# Fitting a nanobody to 7,8-dihydroneopterin aldolase

One small alanine on a helix of the target, 7,8-dihydroneopterin aldolase, meets three side chains of the starting nanobody: a leucine, an arginine and a tryptophan.

Target sequence: MTVFAPWADEPPLRCLFLNNMVLDAHIGVFPHEQGVTQRIRVSVAFGVLDRDDLEVGADDLSRTVSYEHVVLLVRRIVSEGHVRLVETLAERIAAGVLADARVRVVRIKIEKLDVFEEIESVGVEIERRAIPQD

Starting binder: EVQLVESGGGVVQPGGSLRLSCAASGFDIDEYLMSWVRQAPGKGPEWVSRILGFIDLTWYADSVKGRFTISRDNSKNTLYLQMNSLRPEDTALYYCARWSPGGSELDSSSQGTLVTVSS

Folding the sequences together gives this model.
């Protein structure tokens, strides 16, 4: 589990995550990759402001950023047509997750699973932080 | 070269409406997280609304929910903000902005158009 450090004058972050989400994607630059899908594996970790309330918070979905919404977001972005680079896909997911102002940081890992017979995966991992508005 | 040019500001009475436009060149608005930001006199910037164009997903600040609508027209490469039920506290310089890939920071913005809500 990854704990994100907050900016100097922000409260601590709560880390939410979805790990190892396998999807079919239209991805790549080579001719044999056009018109077909490949398996990718997506992991997203994101940090939201962690309120240090004096009491246990209400058991209510409205008080938190939903990882279900992030799952749906990832599905929509991956299905939106052909993307050449895994880096582009990761950046699109990061932008979507950070668009919710409660999210302060996101880490995205995307792996192509079918590229090399002897290698489980190859891919990219990025981290993006929302820059404070001071 | 990336450019954002806004229009549509002006003076309006409380309860009135305005529509802001932001024409983009040098990139496709459909490919970036785009936003409207406002800055009231003597205050820091405040985000108003955001849109992720390639999946048509939108976000609004609580202060404007239900009154403002962000939208886009890809054929004109133009972003819009429809502002209804305007209040004096909506008085501000409004500008549109593009976020960097990955969404960490604004990397381009328009110069801004003044919206004044007063009777």
């Amino acid at each position: 589990m990854t704990v994100f450090a907050p900016w100097a004058d922000e409260p601590p972050l709560r880390c939410l995550f979805l790990n190892n989400m396998v999807l079919d994607a239209h991805i790549g630059v080579f001719p044999h990759e056009q018109g077909v899908t490949q398996r990718i594996r997506v992991s997203v970790a994101f940090g939201v402001l962690d309120r240090d309330d004096l009491e246990v918070g209400a058991d209510d979905l409205s008080r938190t950023v939903s990882y279900e919404h992030v799952v749906l977001l990832v599905r929509r972005i991956v299905s939106e047509g052909h993307v050449r680079l895994v880096e582009t896909l990761a950046e699109r997911i990061a932008a979507g997750v950070l668009a919710d102002a409660r999210v302060r940081v996101v880490r995205i890992k995307i792996e192509k699973l079918d590229v090399f017979e002897e290698i489980e995966s190859v891919g990219v991992e990025i981290e993006r932080r929302a820059i404070p508005q001071d | 070269e990336v450019q954002l040019v806004e229009s549509g500001g002006g003076v309006v009475q409380p309860g009135g409406s305005l529509r802001l436009s932001c024409a983009a060149s040098g990139f496709d608005i459909d490919e970036y997280l785009m936003s409207w930001v406002r800055q009231a006199p003597g205050k820091g910037p405040e985000w108003v609304s955001r849109i992720l164009g390639f999946i048509d997903l939108t976000w609004y600040a609580d202060s404007v929910k239900g009154r403002f609508t962000i939208s886009r027209d890809n054929s004109k490469n133009t972003l819009y903000l429809q502002m209804n039920s305007l209040r004096p506290e909506d008085t501000a310089l409004y500008y549109c902005a593009r976020w960097s890939p990955g969404g960490s920071e604004l990397d381009s913005s328009s110069q801004g158009t003044l919206v004044t809500v007063s009777s």

That alanine is target A99. Numbering runs sequentially along each chain, without an antibody scheme. All structures and binding effects here, however plausible, are computed rather than measured. Each candidate mutates the baseline, the best binder so far.

## 1. L57Y and P101Y

Problem: Does a candidate with L57Y in CDR2 and P101Y in CDR3 hold the target more tightly?

Solution: Yes, by prediction, and it becomes the baseline. Y57 packs against target L73, which L57 only grazes, while Y101 keeps proline's contact with target E91. Binder L52 gains contacts with target A95 and G96, and binder I55 loses its backbone hydrogen bond to target R76. Fuller packing may explain the gain, but neither mutation can take sole credit.

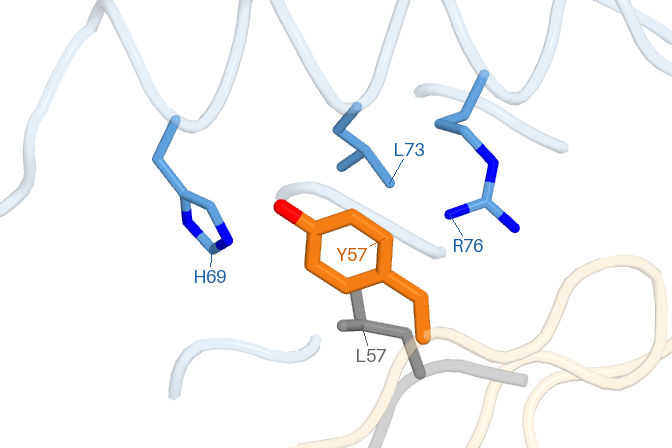
L57Y beside target H69, L73 and R76, with the old side chain gray, the new one orange and target residues blue. The close-ups each come from a single predicted structure, whose polar contacts are dashed; the text counts only contacts that most of the models share.

## 2. G102W

Problem: Would G102W, in CDR3, bind better or worse than the baseline?

Solution: Far worse, as modelled. G102 forms a backbone-to-backbone hydrogen bond with target A95, whereas the candidate has no reliable placement. Such a close approach probably leaves no room for tryptophan.

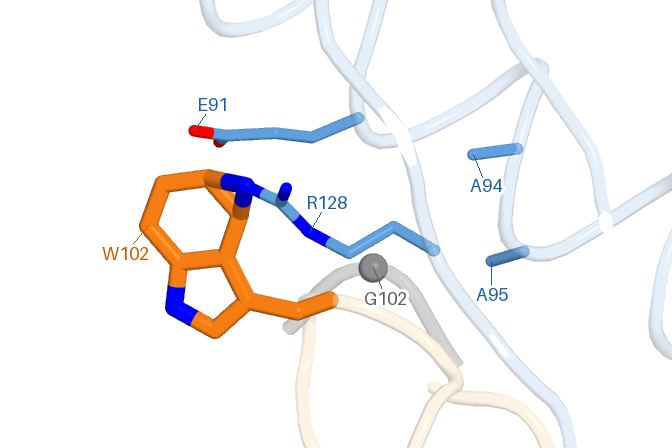
G102W near target E91, A94, A95 and R128.

## 3. R50S and L52F

Problem: How would binding shift if CDR2 took on R50S and L52F?

Solution: It is predicted to weaken sharply. R50 touches target A99 and hydrogen-bonds to its backbone, while L52 rests on target A95 and G96. No convincing complex remains. Serine may be too short, phenylalanine too bulky, or both.

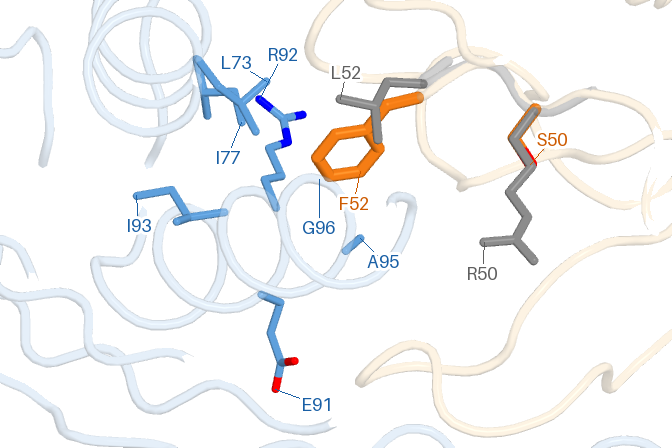
R50S and L52F laid onto the baseline pose, with target L73, I77, R92, A95 and G96.

## 4. G102D

Problem: Should we expect G102D to leave binding intact or change it?

Solution: Expect a large change for the worse. Without the glycine that bonds to target A95, the binder's position becomes uncertain. Aspartate may crowd the helix, and it brings negative charge near target E91.

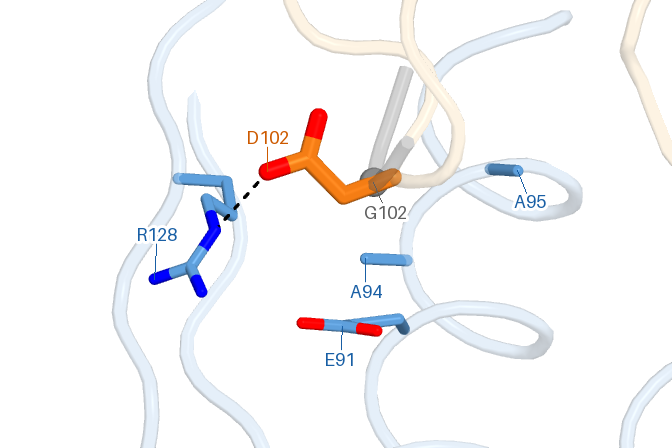
G102D beside target E91, A94, A95 and R128.

## 5. W59Y and S104F

Problem: Does binding survive W59Y, at the end of CDR2, together with S104F in CDR3?

Solution: No, predicted binding weakens greatly. W59 covers target G96 and A99, and S104 hydrogen-bonds to the target backbone at R129 and I131. The candidate docks unconvincingly, perhaps because of the smaller ring at 59, the lost serine hydroxyl at 104, or both.

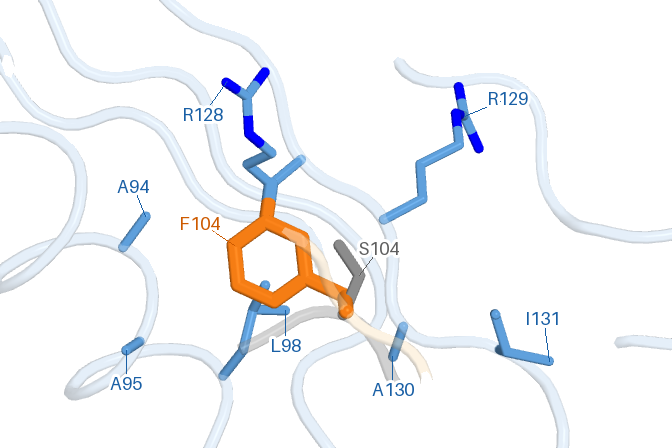
S104F among target L98, R128, R129 and I131.

## 6. L33D

Problem: Does L33D, in CDR1, help or hurt?

Solution: It hurts predicted binding badly. L33 lies against target A99, and aspartate yields no dependable arrangement. Burying a charge against alanine's methyl group is probably costly.

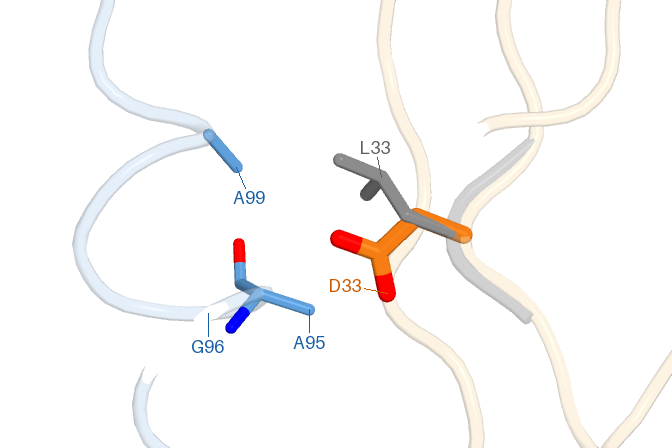
L33D laid onto the baseline pose, near target A95, G96 and A99.

## 7. L33F

Problem: Does the L33F candidate hold on more tightly?

Solution: Seemingly not; its computed grip loosens drastically. Leucine's contact with target A99 gives way to an uncertain complex. Phenylalanine is also hydrophobic, so size and shape appear to matter too.

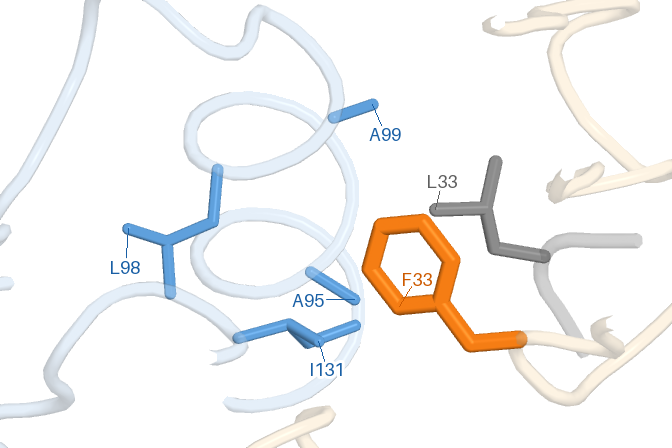
L33F near target A95, L98, A99 and I131.

## 8. R50G and L106I

Problem: Would a candidate combining R50G with L106I, in CDR3, bind better or worse?

Solution: Much worse, the prediction says, with no clear binding geometry. Glycine cannot supply arginine's side-chain hydrogen bond to target A99, whereas L106 only brushes target Q133. That makes R50G the likelier cause, though this pair cannot establish it.

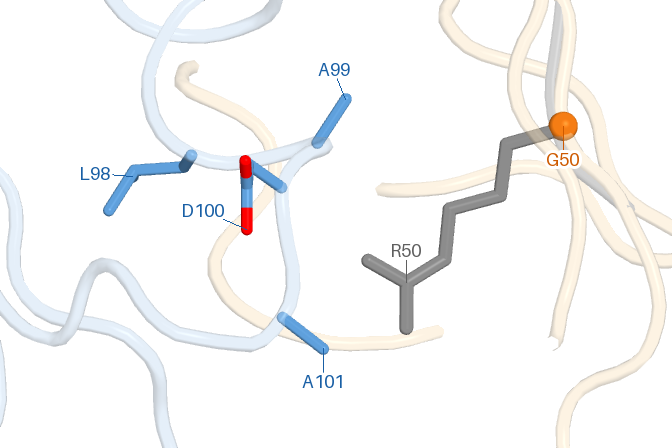
R50G laid onto the baseline pose, by target L98, A99, D100 and A101.

## 9. S104Y

Problem: How would binding shift with S104Y?

Solution: It is expected to weaken severely. S104 nestles against target I131 and bonds to the backbone there and at target R129, but the tyrosine candidate cannot be placed with confidence. Its hydroxyl, at the tip of a large ring, probably cannot stand in for serine's.

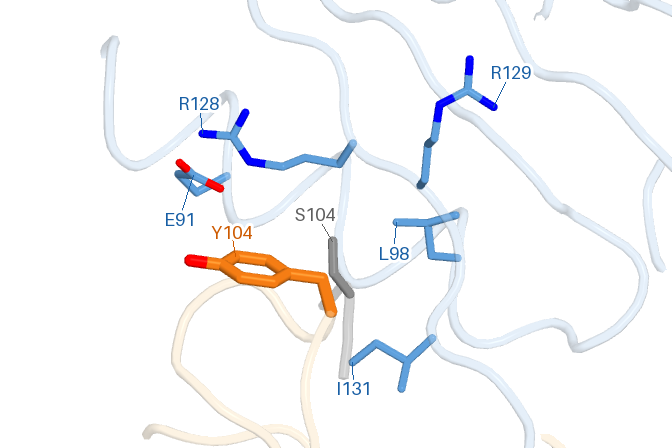
S104Y among target L98, R128, R129 and I131.

## 10. G102A

Problem: Should we expect G102A to preserve binding or change it?

Solution: Change it, with a steep predicted loss. One added methyl beside the hydrogen bond to target A95 leaves the complex unresolved. Either space is very tight or the loop needs backbone angles that favor glycine.

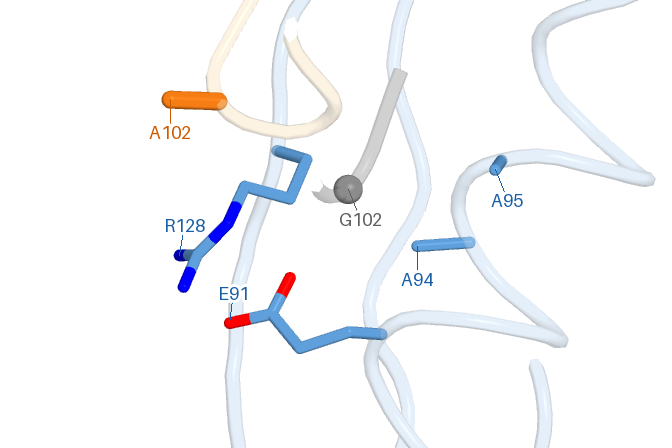
G102A laid onto the baseline pose, near target E91, A94, A95 and R128.

## 11. G102P

Problem: Does binding survive G102P intact?

Solution: No, modelled binding falls sharply, and no credible fit emerges. Where glycine bonds to target A95, proline adds bulk, restricts the backbone and removes the amide hydrogen. This again suggests a need for glycine's size or flexibility.

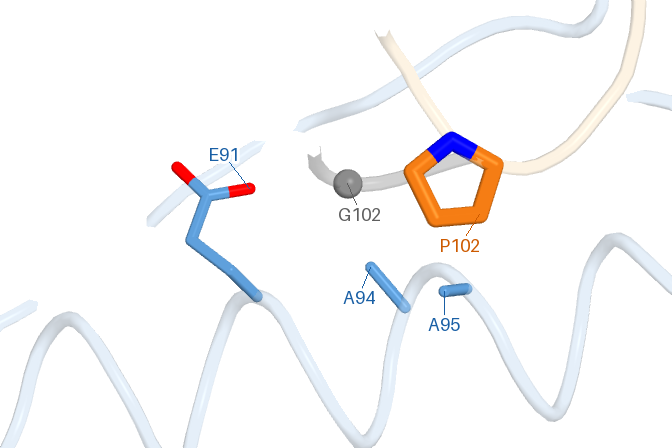
G102P laid onto the baseline pose, beside target E91, A94 and A95.

## 12. L52W and S104V

Problem: Do L52W and S104V together help or hurt?

Solution: They hurt greatly in the prediction, leaving no trustworthy complex. Tryptophan may overfill leucine's place on target A95 and G96, and valine lacks a hydroxyl to offer target R129. Their effects cannot be separated.

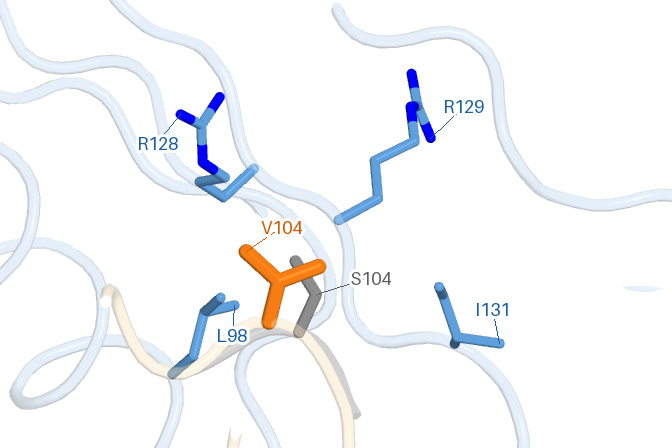
S104V laid onto the baseline pose, with target L98, R128, R129 and I131.

## 13. W59Q

Problem: Does the W59Q candidate grip the target more tightly?

Solution: Seemingly not; its predicted hold is far looser. W59 spreads over target G96 and A99, while the glutamine candidate finds no settled position. These small residues offer a shallow surface that probably suits a broad ring better than a flexible polar chain.

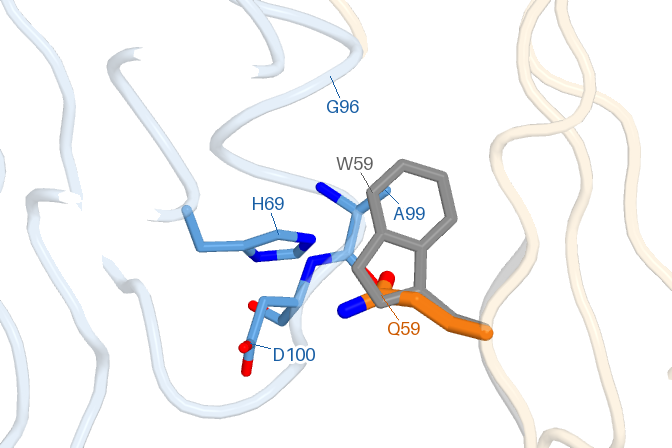
W59Q near target H69, G96, A99 and D100.

## 14. E105Y

Problem: Would E105Y, in CDR3, bind better or worse than the baseline?

Solution: Better, as computed, and the mutation is carried forward. Both glutamate and tyrosine lie against target I131. The partner is unchanged, but an aromatic ring plausibly suits its hydrophobic side chain better than an acid does.

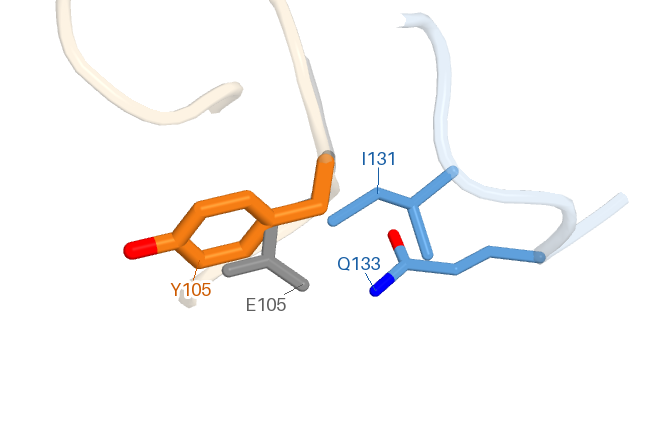
E105Y beside target I131 and Q133.

## 15. E31Y

Problem: How would binding shift if CDR1 took on E31Y?

Solution: It is predicted to weaken greatly, and the binder's placement becomes doubtful. E31 has no steady target contact in the baseline, so its contacts do not explain this. Lost attraction to the nearby, positively charged target R92 is one possibility.

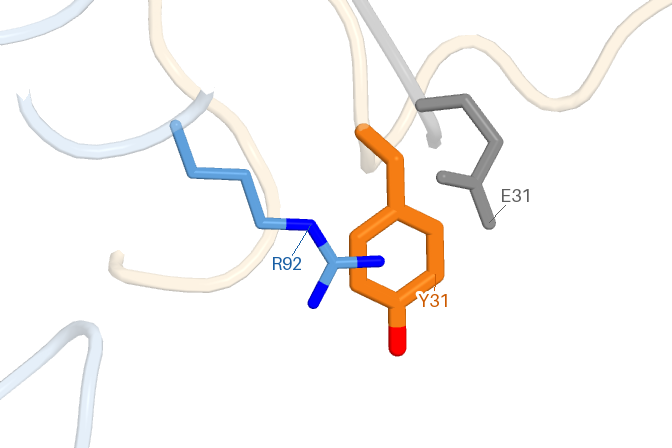
E31Y near target R92.

## 16. L106I

Problem: Should we expect L106I alone to leave binding intact or change it?

Solution: Expect a change for the better; this candidate becomes the baseline. In the outgoing baseline, L106 touches target Q133 and bonds to it through its own backbone. I106 only skims Q133, while binder I55 gains contact with target I77. The local contacts do not explain the gain, though the binder may settle differently. The result also points to R50G as candidate 8's problem, albeit on a different baseline.

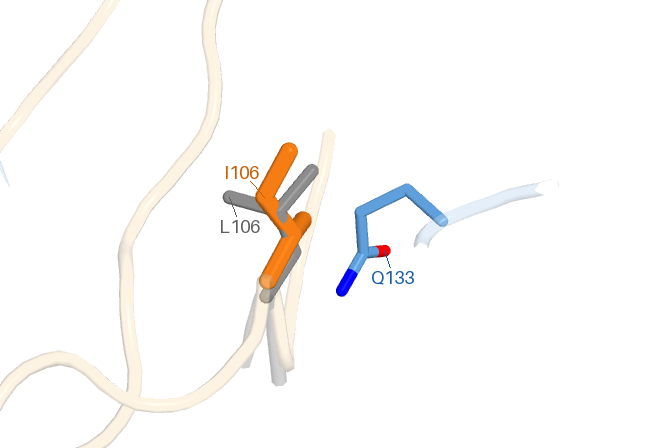
L106I beside target Q133.

## 17. F54I

Problem: Does binding survive F54I, in CDR2?

Solution: Yes, predicted binding is about the same, so the baseline keeps F54. Phenylalanine touches target I77 and R92, isoleucine only R92. Binder I55 gains a backbone hydrogen bond to target R76, which binder Y57 now also touches. Meanwhile, binder L52 leaves target A95 and G96, and I55 leaves target E80. These changes may roughly cancel.

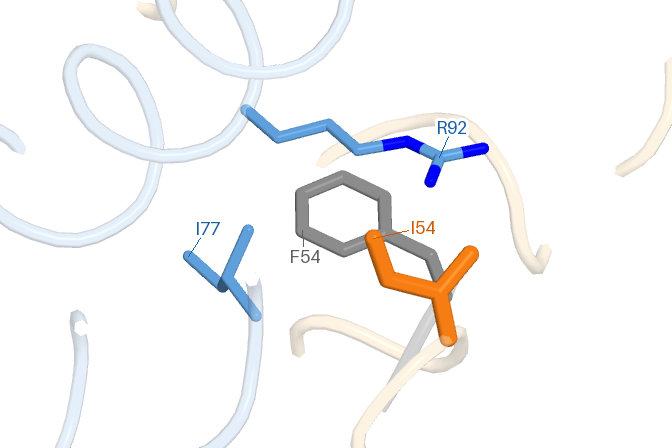
F54I beside target I77 and R92.

## What this target wants

The best design is candidate 16, carrying L57Y, P101Y, E105Y and L106I. It is predicted to bind far better than the start, with moderate confidence in its modelled interface.

Final binder: EVQLVESGGGVVQPGGSLRLSCAASGFDIDEYLMSWVRQAPGKGPEWVSRILGFIDYTWYADSVKGRFTISRDNSKNTLYLQMNSLRPEDTALYYCARWSYGGSYIDSSSQGTLVTVSS

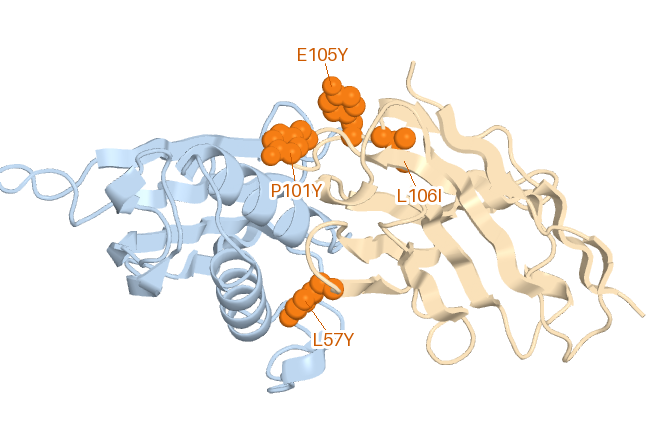
The final complex, with the target pale blue, the binder pale orange and side chains that differ from the start as orange spheres.

The predictions favor a CDR3 that lies close to the target backbone, with glycine at 102 bonding to target A95 and a small, polar serine at 104 bonding to target R129 and I131. Around target A99, they favor leucine at binder position 33, a hydrogen-bonding arginine at 50 and a broad tryptophan at 59. They also favor keeping binder E31, which forms a salt bridge with target R92 in the final model.

Around this core, they prefer tyrosine at binder position 105, against target I131, and isoleucine at 106. Tyrosines at 57 and 101 are supported only as a pair, and position 54 accepts phenylalanine or isoleucine.

The changes to avoid, by prediction, are any side chain at 102, bulk at 104, an acid or a ring at 33, and loss of the ring at 59 or the acid at 31. Shortening binder R50 or enlarging L52 also looks risky, though that evidence comes only from paired mutations.